# Shaping a nanobody against a Vulcanisaeta PhoU domain-containing protein

The target is a PhoU domain-containing protein from Vulcanisaeta, or possibly one domain of it: MCCKLSELSIVESIIDLGLNSADILREAAMAFINGDVEDAMEVLDRRVTMRSKSLEVIKSIYGSSLHVDVGGRLMMIVESIRRISEYSYDIAEITLDTYG

The starting nanobody, numbered sequentially along its chain: QVQLVESGGGSVQAGGSLRLSCAASGNTHRIKAMGWFRQGPGKEREGVASINTDGGSTYYTDSVKGRFTISQDNAKNTIYLQMNSLKPEDTAMYFCAGATLYFKGEFYEEDVKYWGRGTQVTVSS

Structure prediction before any mutation:
């Protein structure tokens, strides 16, 4: 099966989003458990960059020549990753509200 | 609070070698990628090399591939840049940079969270 270079680059970008979202979730949870306001603020500080990187991936999928089924499934994966990071920001904000 | 401190800069003849070090201290658990940027006279600052702290994947700008090697010692929260076959165009202030996200490829100046104060590298003809 032949893959285009843009398909492979898109998948690598999604993996990066996934790895970073998992790390952000872990740090948000630990900040809440520890009452660590500073770490919660650092979690929130990352949201601008993460949202920008997500948008770049979405634009890449949209601008690609991927089959519509493949592109749609990739969009669903990116949306799921984005929601994890957004929940992490919610946890960080609760940490600030609770301990700040 | 993260502090990055560079060392190892200096003057060398073209074809020579230098090894830069950057030690991170403070809340280093927040650092997910580290790297080197450089700014030559009258030029914009540019990325040179970077490394993810989790598994050591690396990036190099085209002009240094095969000549420069980035490496890390996680026990010391330190990265190194081995610079071989130096050219006059490598003359620049070299800055250590840290980011709070992982990057498979290059990371850009806007992604940098922590900067060192820089160390000068001068390569004479």
């Amino acid at each position: 099966m032949c893959c285009k270079l843009s398909e492979l680059s898109i998948v690598e970008s999604i993996i990066d989003l996934g790895l970073n979202s998992a790390d952000i979730l872990r740090e948000a949870a630990m900040a809440f458990i520890n009452g660590d306001v500073e770490d919660a603020m650092e979690v929130l500080d990352r949201r601008v960059t993460m949202r920008s990187k997500s948008l770049e991936v979405i634009k890449s999928i949209y601008g690609s020549s991927l089959h519509v089924d493949v592109g749609g499934r990739l969009m669903m994966i990116v949306e799921s990753i984005r929601r994890i990071s957004e929940y992490s920001y919610d946890i960080a904000e609760i940490t600030l509200d609770t301990y700040g | 609070q993260v502090q990055l401190v560079e060392s190892g800069g200096g003057s060398v003849q073209a074809g020579g070698s230098l090894r830069l070090s950057c030690a991170a201290s403070g809340n280093t658990h927040r650092i997910k990628a580290m790297g080197w940027f450089r700014q030559g006279p009258g030029k914009e600052r540019e990325g040179v090399a970077s490394i993810n702290t989790d598994g050591g994947s690396t990036y190099y700008t085209d002009s240094v591939k095969g000549r420069f090697t980035i490496s890390q010692d996680n026990a010391k929260n330190t990265i190194y840049l081995q610079m071989n076959s130096l050219k006059p165009e490598d003359t620049a202030m070299y800055f250590c940079a840290g980011a709070t996200l992982y990057f498979k490829g290059e990371f850009y100046e806007e992604d940098v969270k922590y900067w060192g104060r820089g160390t000068q590298v001068t390569v004479s003809s």

Every structure here, and every rise, fall or tie in rank, is a computational estimate rather than a measurement.

## The loops facing the target's helices

What happens with histidine in place of both Lys32 in the nanobody's CDR1 loop and Thr100 in CDR3?

Prediction: The design ranks far lower than the start. Lys32 forms salt bridges with target Asp23 and Glu27, while Thr100 rests against target Arg46 and makes a backbone hydrogen bond to it. Mostly neutral histidine is probably a poor stand-in for lysine here, but the new complex cannot be modelled reliably, and either substitution could be responsible.

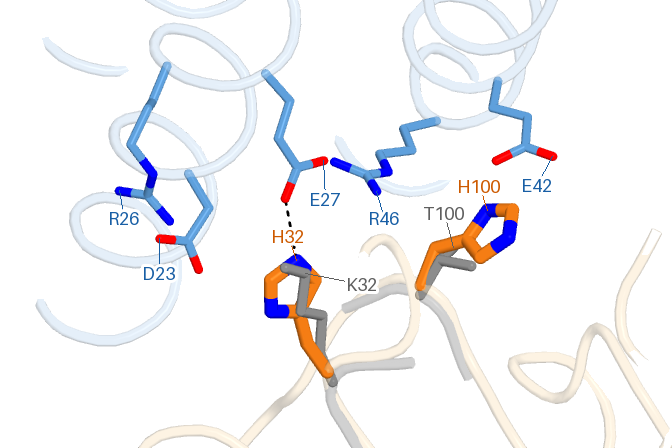
Histidine in place of Lys32 and Thr100 near target Asp23, Glu27 and Arg46, with old side chains gray, new ones orange and target residues blue. Dashes in these pictures mark polar contacts in a single prediction; some don't hold up in repeat predictions, and the text doesn't count them.

How does glycine in place of Tyr102 in CDR3 fare?

Prediction: It ranks lower, leaving the start as the current lead. Tyr102 lies against target Asp23 and makes a backbone hydrogen bond to target Asn20. Glycine removes the ring and may loosen the loop, though the resulting binding geometry is uncertain.

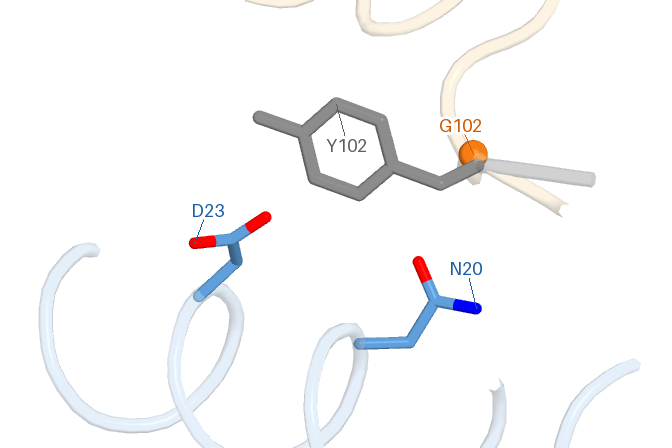
Glycine in place of Tyr102, beside target Asn20 and Asp23.

What about methionine in place of the neighboring Leu101?

Prediction: This design ranks higher and becomes the current lead. Both side chains nestle among target Asn20, Arg46, Thr49 and Met50. Nearby, binder Phe103 gains packing against target Asn20 and Thr49, while Thr100 loses its backbone hydrogen bond and Tyr102 leaves target Asp23. Flexible, unbranched methionine may let this version of the loop settle differently.

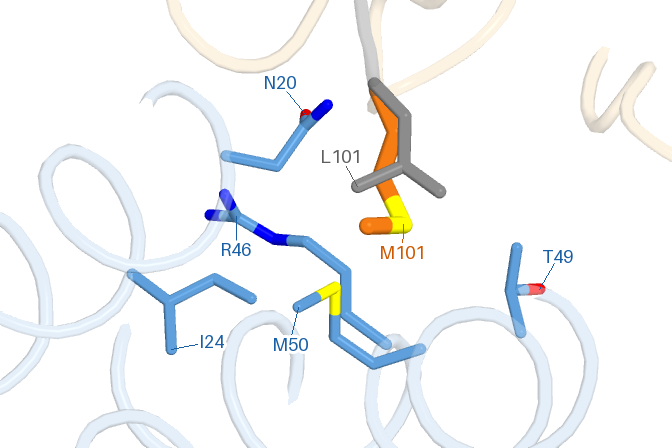
Methionine in place of Leu101, among target Asn20, Arg46, Thr49 and Met50.

What follows from asparagine in place of Tyr102 and serine in place of Phe103?

Prediction: The pair ranks far lower than the current lead. In the lead, Tyr102 makes its backbone hydrogen bond to target Asn20, and Phe103 covers target Asn20, Thr49 and Lys53. Trading both rings for small polar groups plausibly removes useful packing surface, but there is no dependable model of the new contacts.

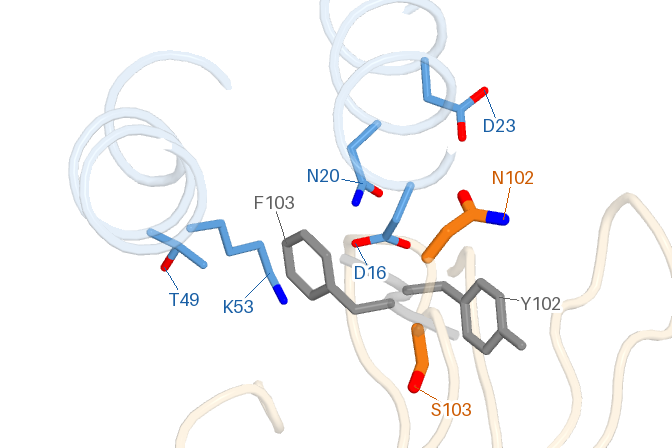
Asparagine in place of Tyr102 and serine in place of Phe103, near target Asn20, Thr49 and Lys53.

How does a design do with serine in place of Asn27 in CDR1, asparagine in place of Tyr102 and tyrosine in place of Phe103?

Prediction: It also ranks far lower. Its placement on the target is unresolved. Asn27 only grazes target Glu38 in the lead, so suspicion falls more on the CDR3 substitutions, although neither is isolated. Keeping a ring at position 103 is not enough in this combination.

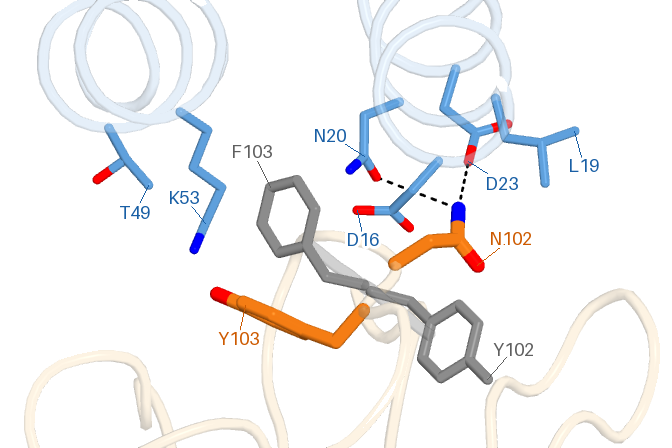
Asparagine in place of Tyr102 and tyrosine in place of Phe103, near target Asn20, Thr49 and Lys53.

What comes of proline in place of Asn27, with methionine in place of both Lys32 and Tyr102?

Prediction: The result ranks far lower. Methionine cannot reproduce Lys32's salt bridge to target Glu27, and proline restricts the CDR1 backbone. With no trustworthy arrangement of the complex, it is unclear whether position 102 keeps its backbone bond to target Asn20, or which substitution costs most.

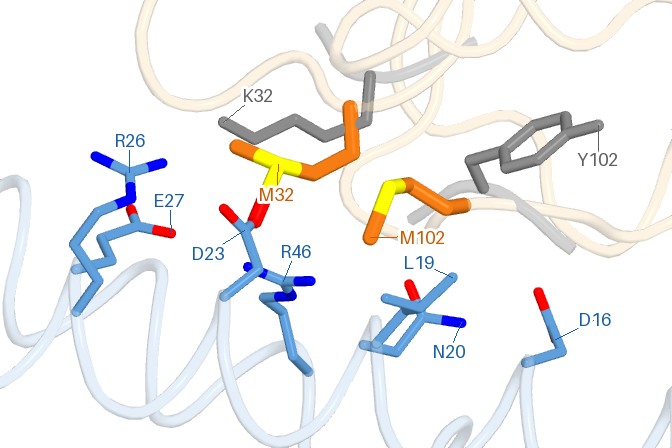
Methionine in place of Lys32 and Tyr102, near target Asn20, Asp23 and Glu27.

Where does a CDR3 with leucine in place of Met101 and tyrosine in place of Lys104 land?

Prediction: It ranks far lower than the current lead. Leu101 keeps methionine's partners and adds target Lys53. Tyr104 retains the backbone hydrogen bond to target Asp16, presses against target Asp16, Leu19 and Asn20, and hydrogen bonds to target Asp23. However, the nanobody shifts, and its Arg30 loses a salt bridge to target Asp39. Accommodating the ring may cost more than it returns, though leucine could also contribute.

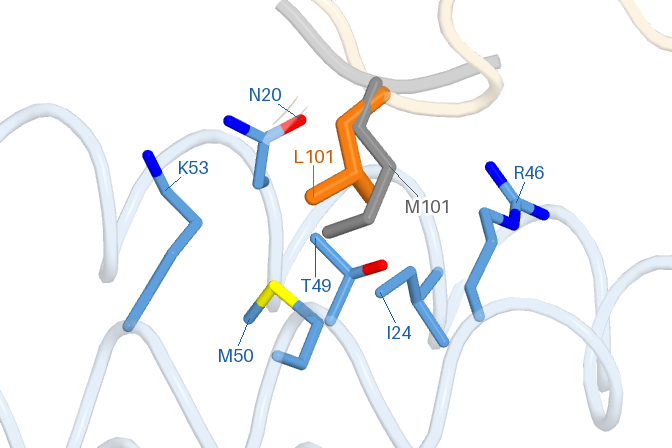
Leucine in place of Met101, among target Asn20, Arg46, Met50 and Lys53.

## CDR1 and the acidic patch

What is the effect of arginine in place of His29 and histidine in place of Arg30?

Prediction: The design ranks higher, and both substitutions join Met101 in the current lead. Position 29 exchanges a hydrogen bond to target Asp39 for salt bridges to target Asp36 and Asp39. Position 30 gives up salt bridges to target Glu38 and Asp39, but histidine hydrogen bonds to target Glu27, Asp39 and Arg46 and fits against Glu27, Asp39 and Glu42. Together, they seem to keep a positive charge on the acidic patch while seating a compact polar ring beside it.

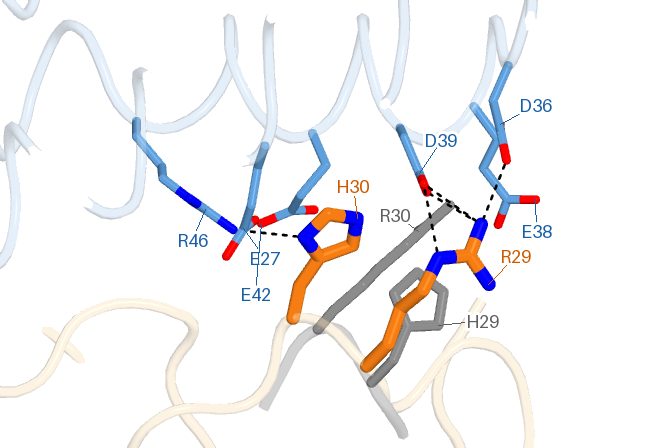
Arginine in place of His29 and histidine in place of Arg30, facing target Glu27, Asp36, Asp39 and Glu42.

## The middle of CDR3

How does glutamate in place of Phe103 compare?

Prediction: This substitution ranks far lower. Phenylalanine's packing against target Asn20, Thr49 and Lys53 gives way to a salt bridge with that lysine, and binder Lys104 loses its salt bridge to target Glu12. A charge pair competing with water probably cannot replace the ring's broad contact.

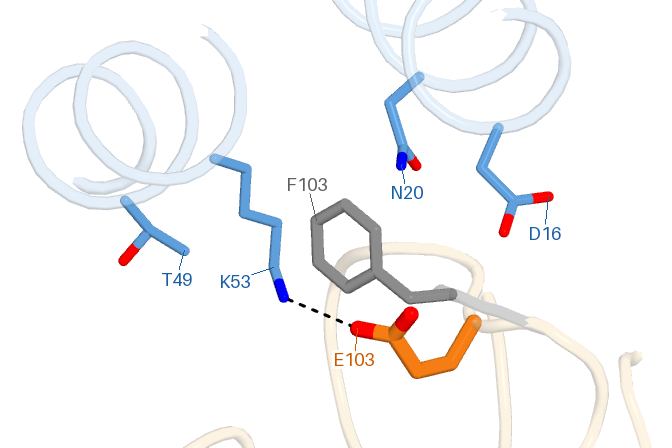
Glutamate in place of Phe103, near target Asn20, Thr49 and Lys53.

What does leucine in place of Met101 do on its own?

Prediction: The reversion ranks far lower. Leucine touches the same target residues, so the difference may lie with its neighbors. Binder Thr100 regains contact with target Arg46, but Phe103 lifts away from target Asn20 and Thr49, and Lys104 no longer pairs with target Glu12.

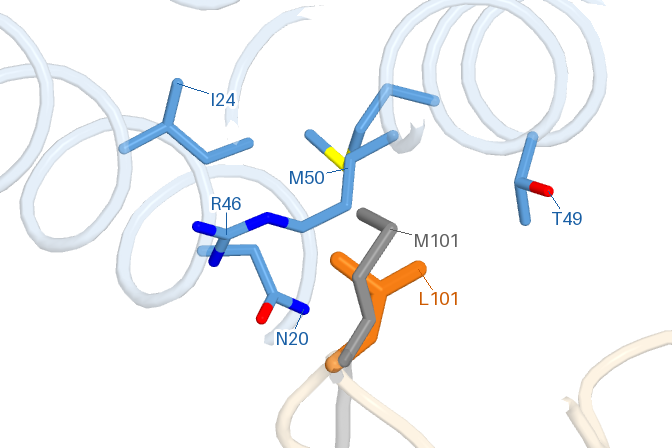
Leucine in place of Met101, among target Asn20, Arg46, Thr49 and Met50.

What if CDR3 carries threonine in place of both Tyr102 and Lys104, plus lysine in place of Tyr114?

Prediction: The combination ranks far lower. The threonines keep the backbone bonds and add hydrogen bonds to target Asn20 and Asp16, respectively. Gone are the salt bridge to target Glu12, Tyr114's faint touch on target Glu42 and Phe103's packing against target Asn20. The added bonds apparently do not compensate, though no single substitution can be blamed.

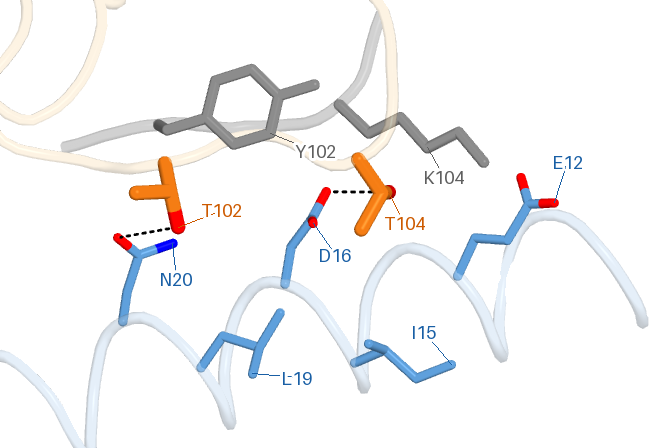
Threonine in place of Tyr102 and Lys104, near target Glu12, Asp16 and Asn20.

## The edges of the interface

How do serine in place of Asn27 and threonine in place of Arg29 in CDR1 fare alongside aspartate in place of Glu110 in CDR3?

Prediction: Together they rank far lower. Ser27 loses the hydrogen bond to target Asp39, and Thr29 merely brushes target Glu27, without arginine's salt bridges to target Asp36 and Asp39. The shorter Asp110 avoids a close approach to the similarly charged target Glu56, but the CDR1 losses likely outweigh any relief.

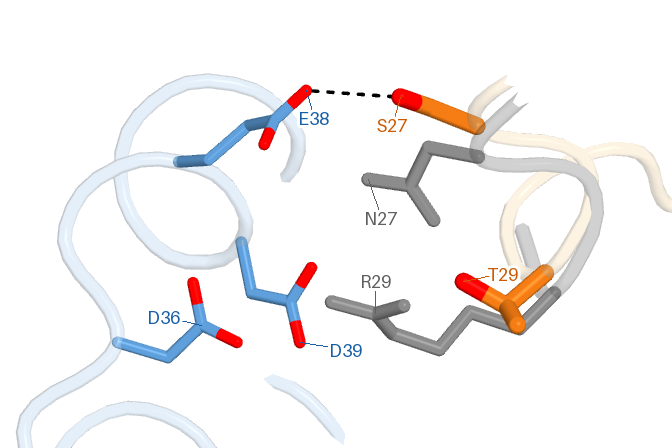
Serine in place of Asn27 and threonine in place of Arg29, near target Asp36, Glu38 and Asp39.

What about serine in place of Lys104 in CDR3?

Prediction: It ranks lower than the current lead. Serine keeps the backbone bond to target Asp16 and adds a hydrogen bond there, but cannot form lysine's salt bridge with target Glu12. Farther away, binder His30 loses packing against target Glu27 and its hydrogen bond to target Arg46, which may contribute to the drop.

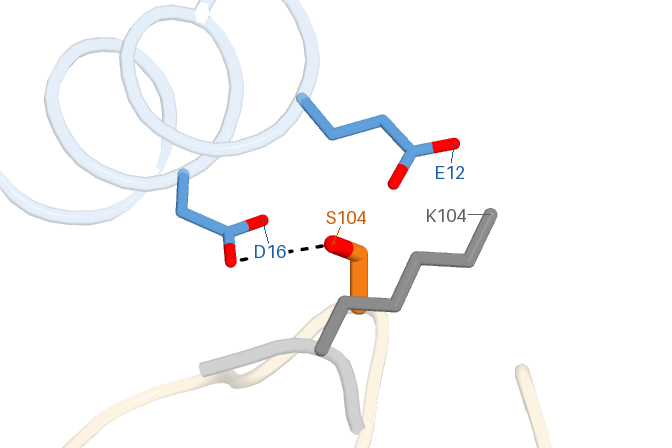
Serine in place of Lys104, beside target Glu12 and Asp16.

What happens farther along CDR3, with methionine in place of both Tyr108 and Tyr114 and histidine in place of Glu110?

Prediction: This design ranks lower. The tyrosines skim target Lys53 and Glu42, respectively, whereas neither methionine finds a lasting partner. His110 removes a negative charge near target Glu56 and just reaches target Lys53. Binder Lys113 also loses its salt bridge to target Glu42, and His30 its packing against target Glu27, so the cost may be indirect.

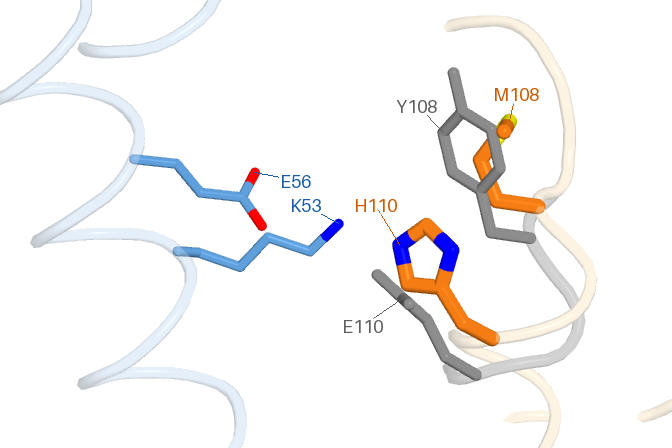
Methionine in place of Tyr108 and histidine in place of Glu110, near target Lys53 and Glu56.

## CDR2 and the center of the interface

Where does serine in place of Gly55 in CDR2 leave the design?

Prediction: It ranks about the same, and the current lead is unchanged. Neither residue makes a persistent contact with the target, which fits a neutral result.

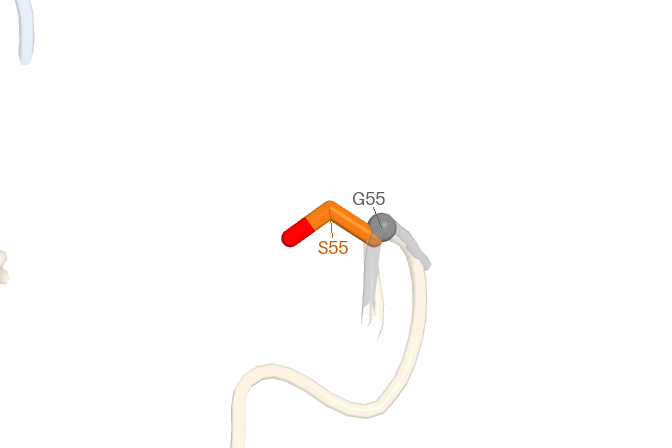
Serine in place of Gly55, with no target residue close enough to show.

How does isoleucine in place of Phe103 in CDR3 fare?

Prediction: The design ranks far lower. Isoleucine only grazes target Asp16, abandoning the ring's contacts with target Asn20, Thr49 and Lys53. Binder Lys104 also loses its backbone bond to target Asp16. Hydrophobicity alone seems insufficient here, and phenylalanine's reach and flat shape probably matter.

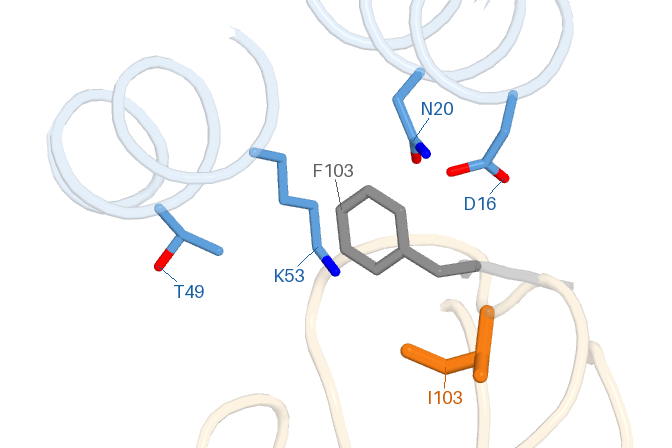
Isoleucine in place of Phe103, near target Asp16, Asn20, Thr49 and Lys53.

What results from combining serine in place of Gly55, leucine in place of Met101 and serine in place of Lys104?

Prediction: The combination ranks higher, and all three substitutions enter the current lead. Ser55 stays clear of the target, Leu101 keeps methionine's partners, and Ser104 trades the salt bridge to target Glu12 for a hydrogen bond to target Asp16.

Separately, these substitutions rank about the same, far lower and lower, respectively. Together they preserve Phe103's packing against target Thr49 and the His30 contacts, which leucine alone and Ser104 alone respectively disturb. Still, Phe103 loses contact with target Asn20, and the contacts do not explain the gain over the previous lead.

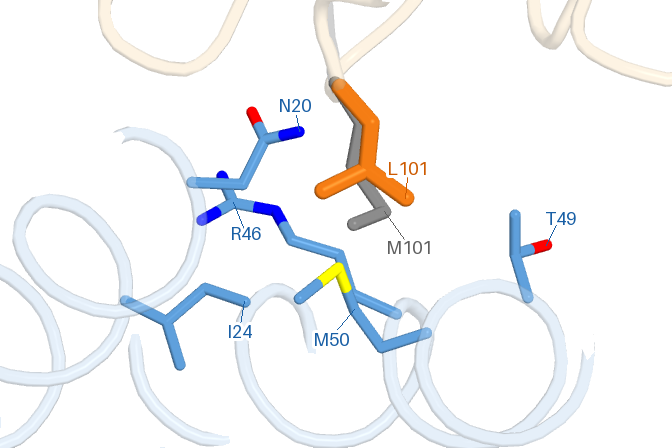
Leucine in place of Met101, among target Asn20, Ile24, Arg46, Thr49 and Met50.

What does phenylalanine in place of Ser104 do?

Prediction: It ranks far lower. The ring lies against target Asp16, Leu17, Asn20 and Lys53, but serine's hydrogen bonding to Asp16 disappears, backbone bond included. Binder Asn27, His30 and Phe103 also lose contacts, suggesting that bulk here disturbs the wider interface.

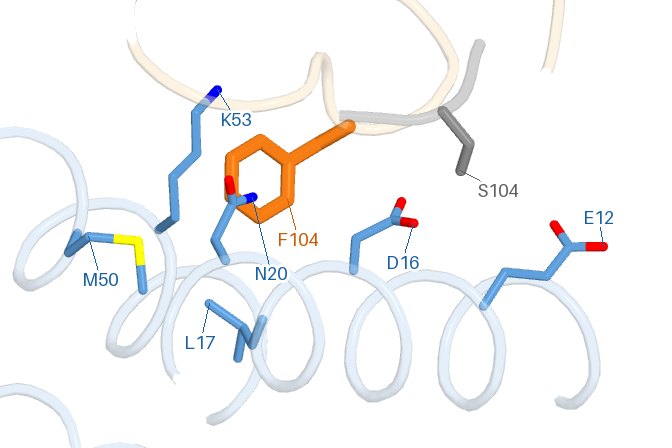
Phenylalanine in place of Ser104, near target Asp16, Leu17, Asn20 and Lys53.

## What this target wants from a binder

The best design overall ranks far higher than the start. It carries arginine in place of His29, histidine in place of Arg30, and serine in place of both Gly55 and Lys104, with position 101 back at leucine.

Its sequence is: QVQLVESGGGSVQAGGSLRLSCAASGNTRHIKAMGWFRQGPGKEREGVASINTDSGSTYYTDSVKGRFTISQDNAKNTIYLQMNSLKPEDTAMYFCAGATLYFSGEFYEEDVKYWGRGTQVTVSS

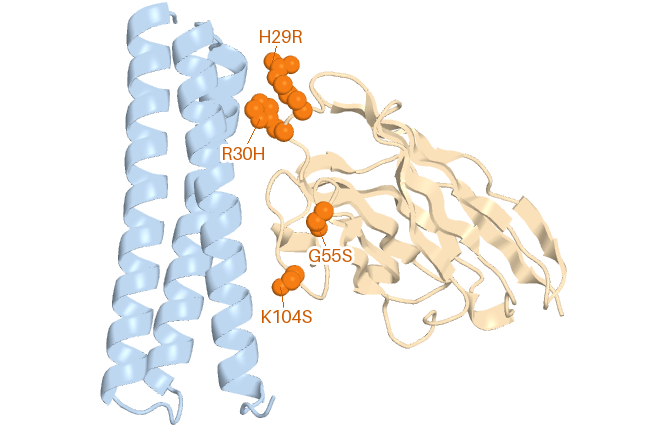
The final complex, with the target pale blue, the binder pale orange and side chains that differ from the start as orange spheres.

In CDR1, the predictions favor positive charges and hydrogen bond donors facing the target's acidic surface. Arg29 pairs with target Asp36 and Asp39, and Lys32 with target Glu27. His30 links target Glu27, Asp39 and Arg46, while Asn27 hydrogen bonds to target Glu38 and Asp39.

In CDR3, they favor a hydrophobic side chain at position 101 against target Asn20, Arg46, Thr49 and Met50, with the choice of leucine or methionine depending on the rest of the binder. Phenylalanine is preferred at 103, over target Thr49 and Lys53, and every design that replaces Tyr102 ranks lower. Position 104 does best with its backbone bond to target Asp16 intact, using lysine or, alongside Ser55 and Leu101, serine. Binder Asp111 adds a salt bridge to target Lys53, and Lys113 pairs with target Glu42 and Asp45, though neither binder position is varied.

The predictions disfavor stripping positive charge from CDR1, giving up the rings at 102 and 103, and putting a bulky aromatic at 104. New local contacts often come with losses elsewhere, and substitutions that rank lower alone can rank higher in combination, so each needs judging within the design that carries it.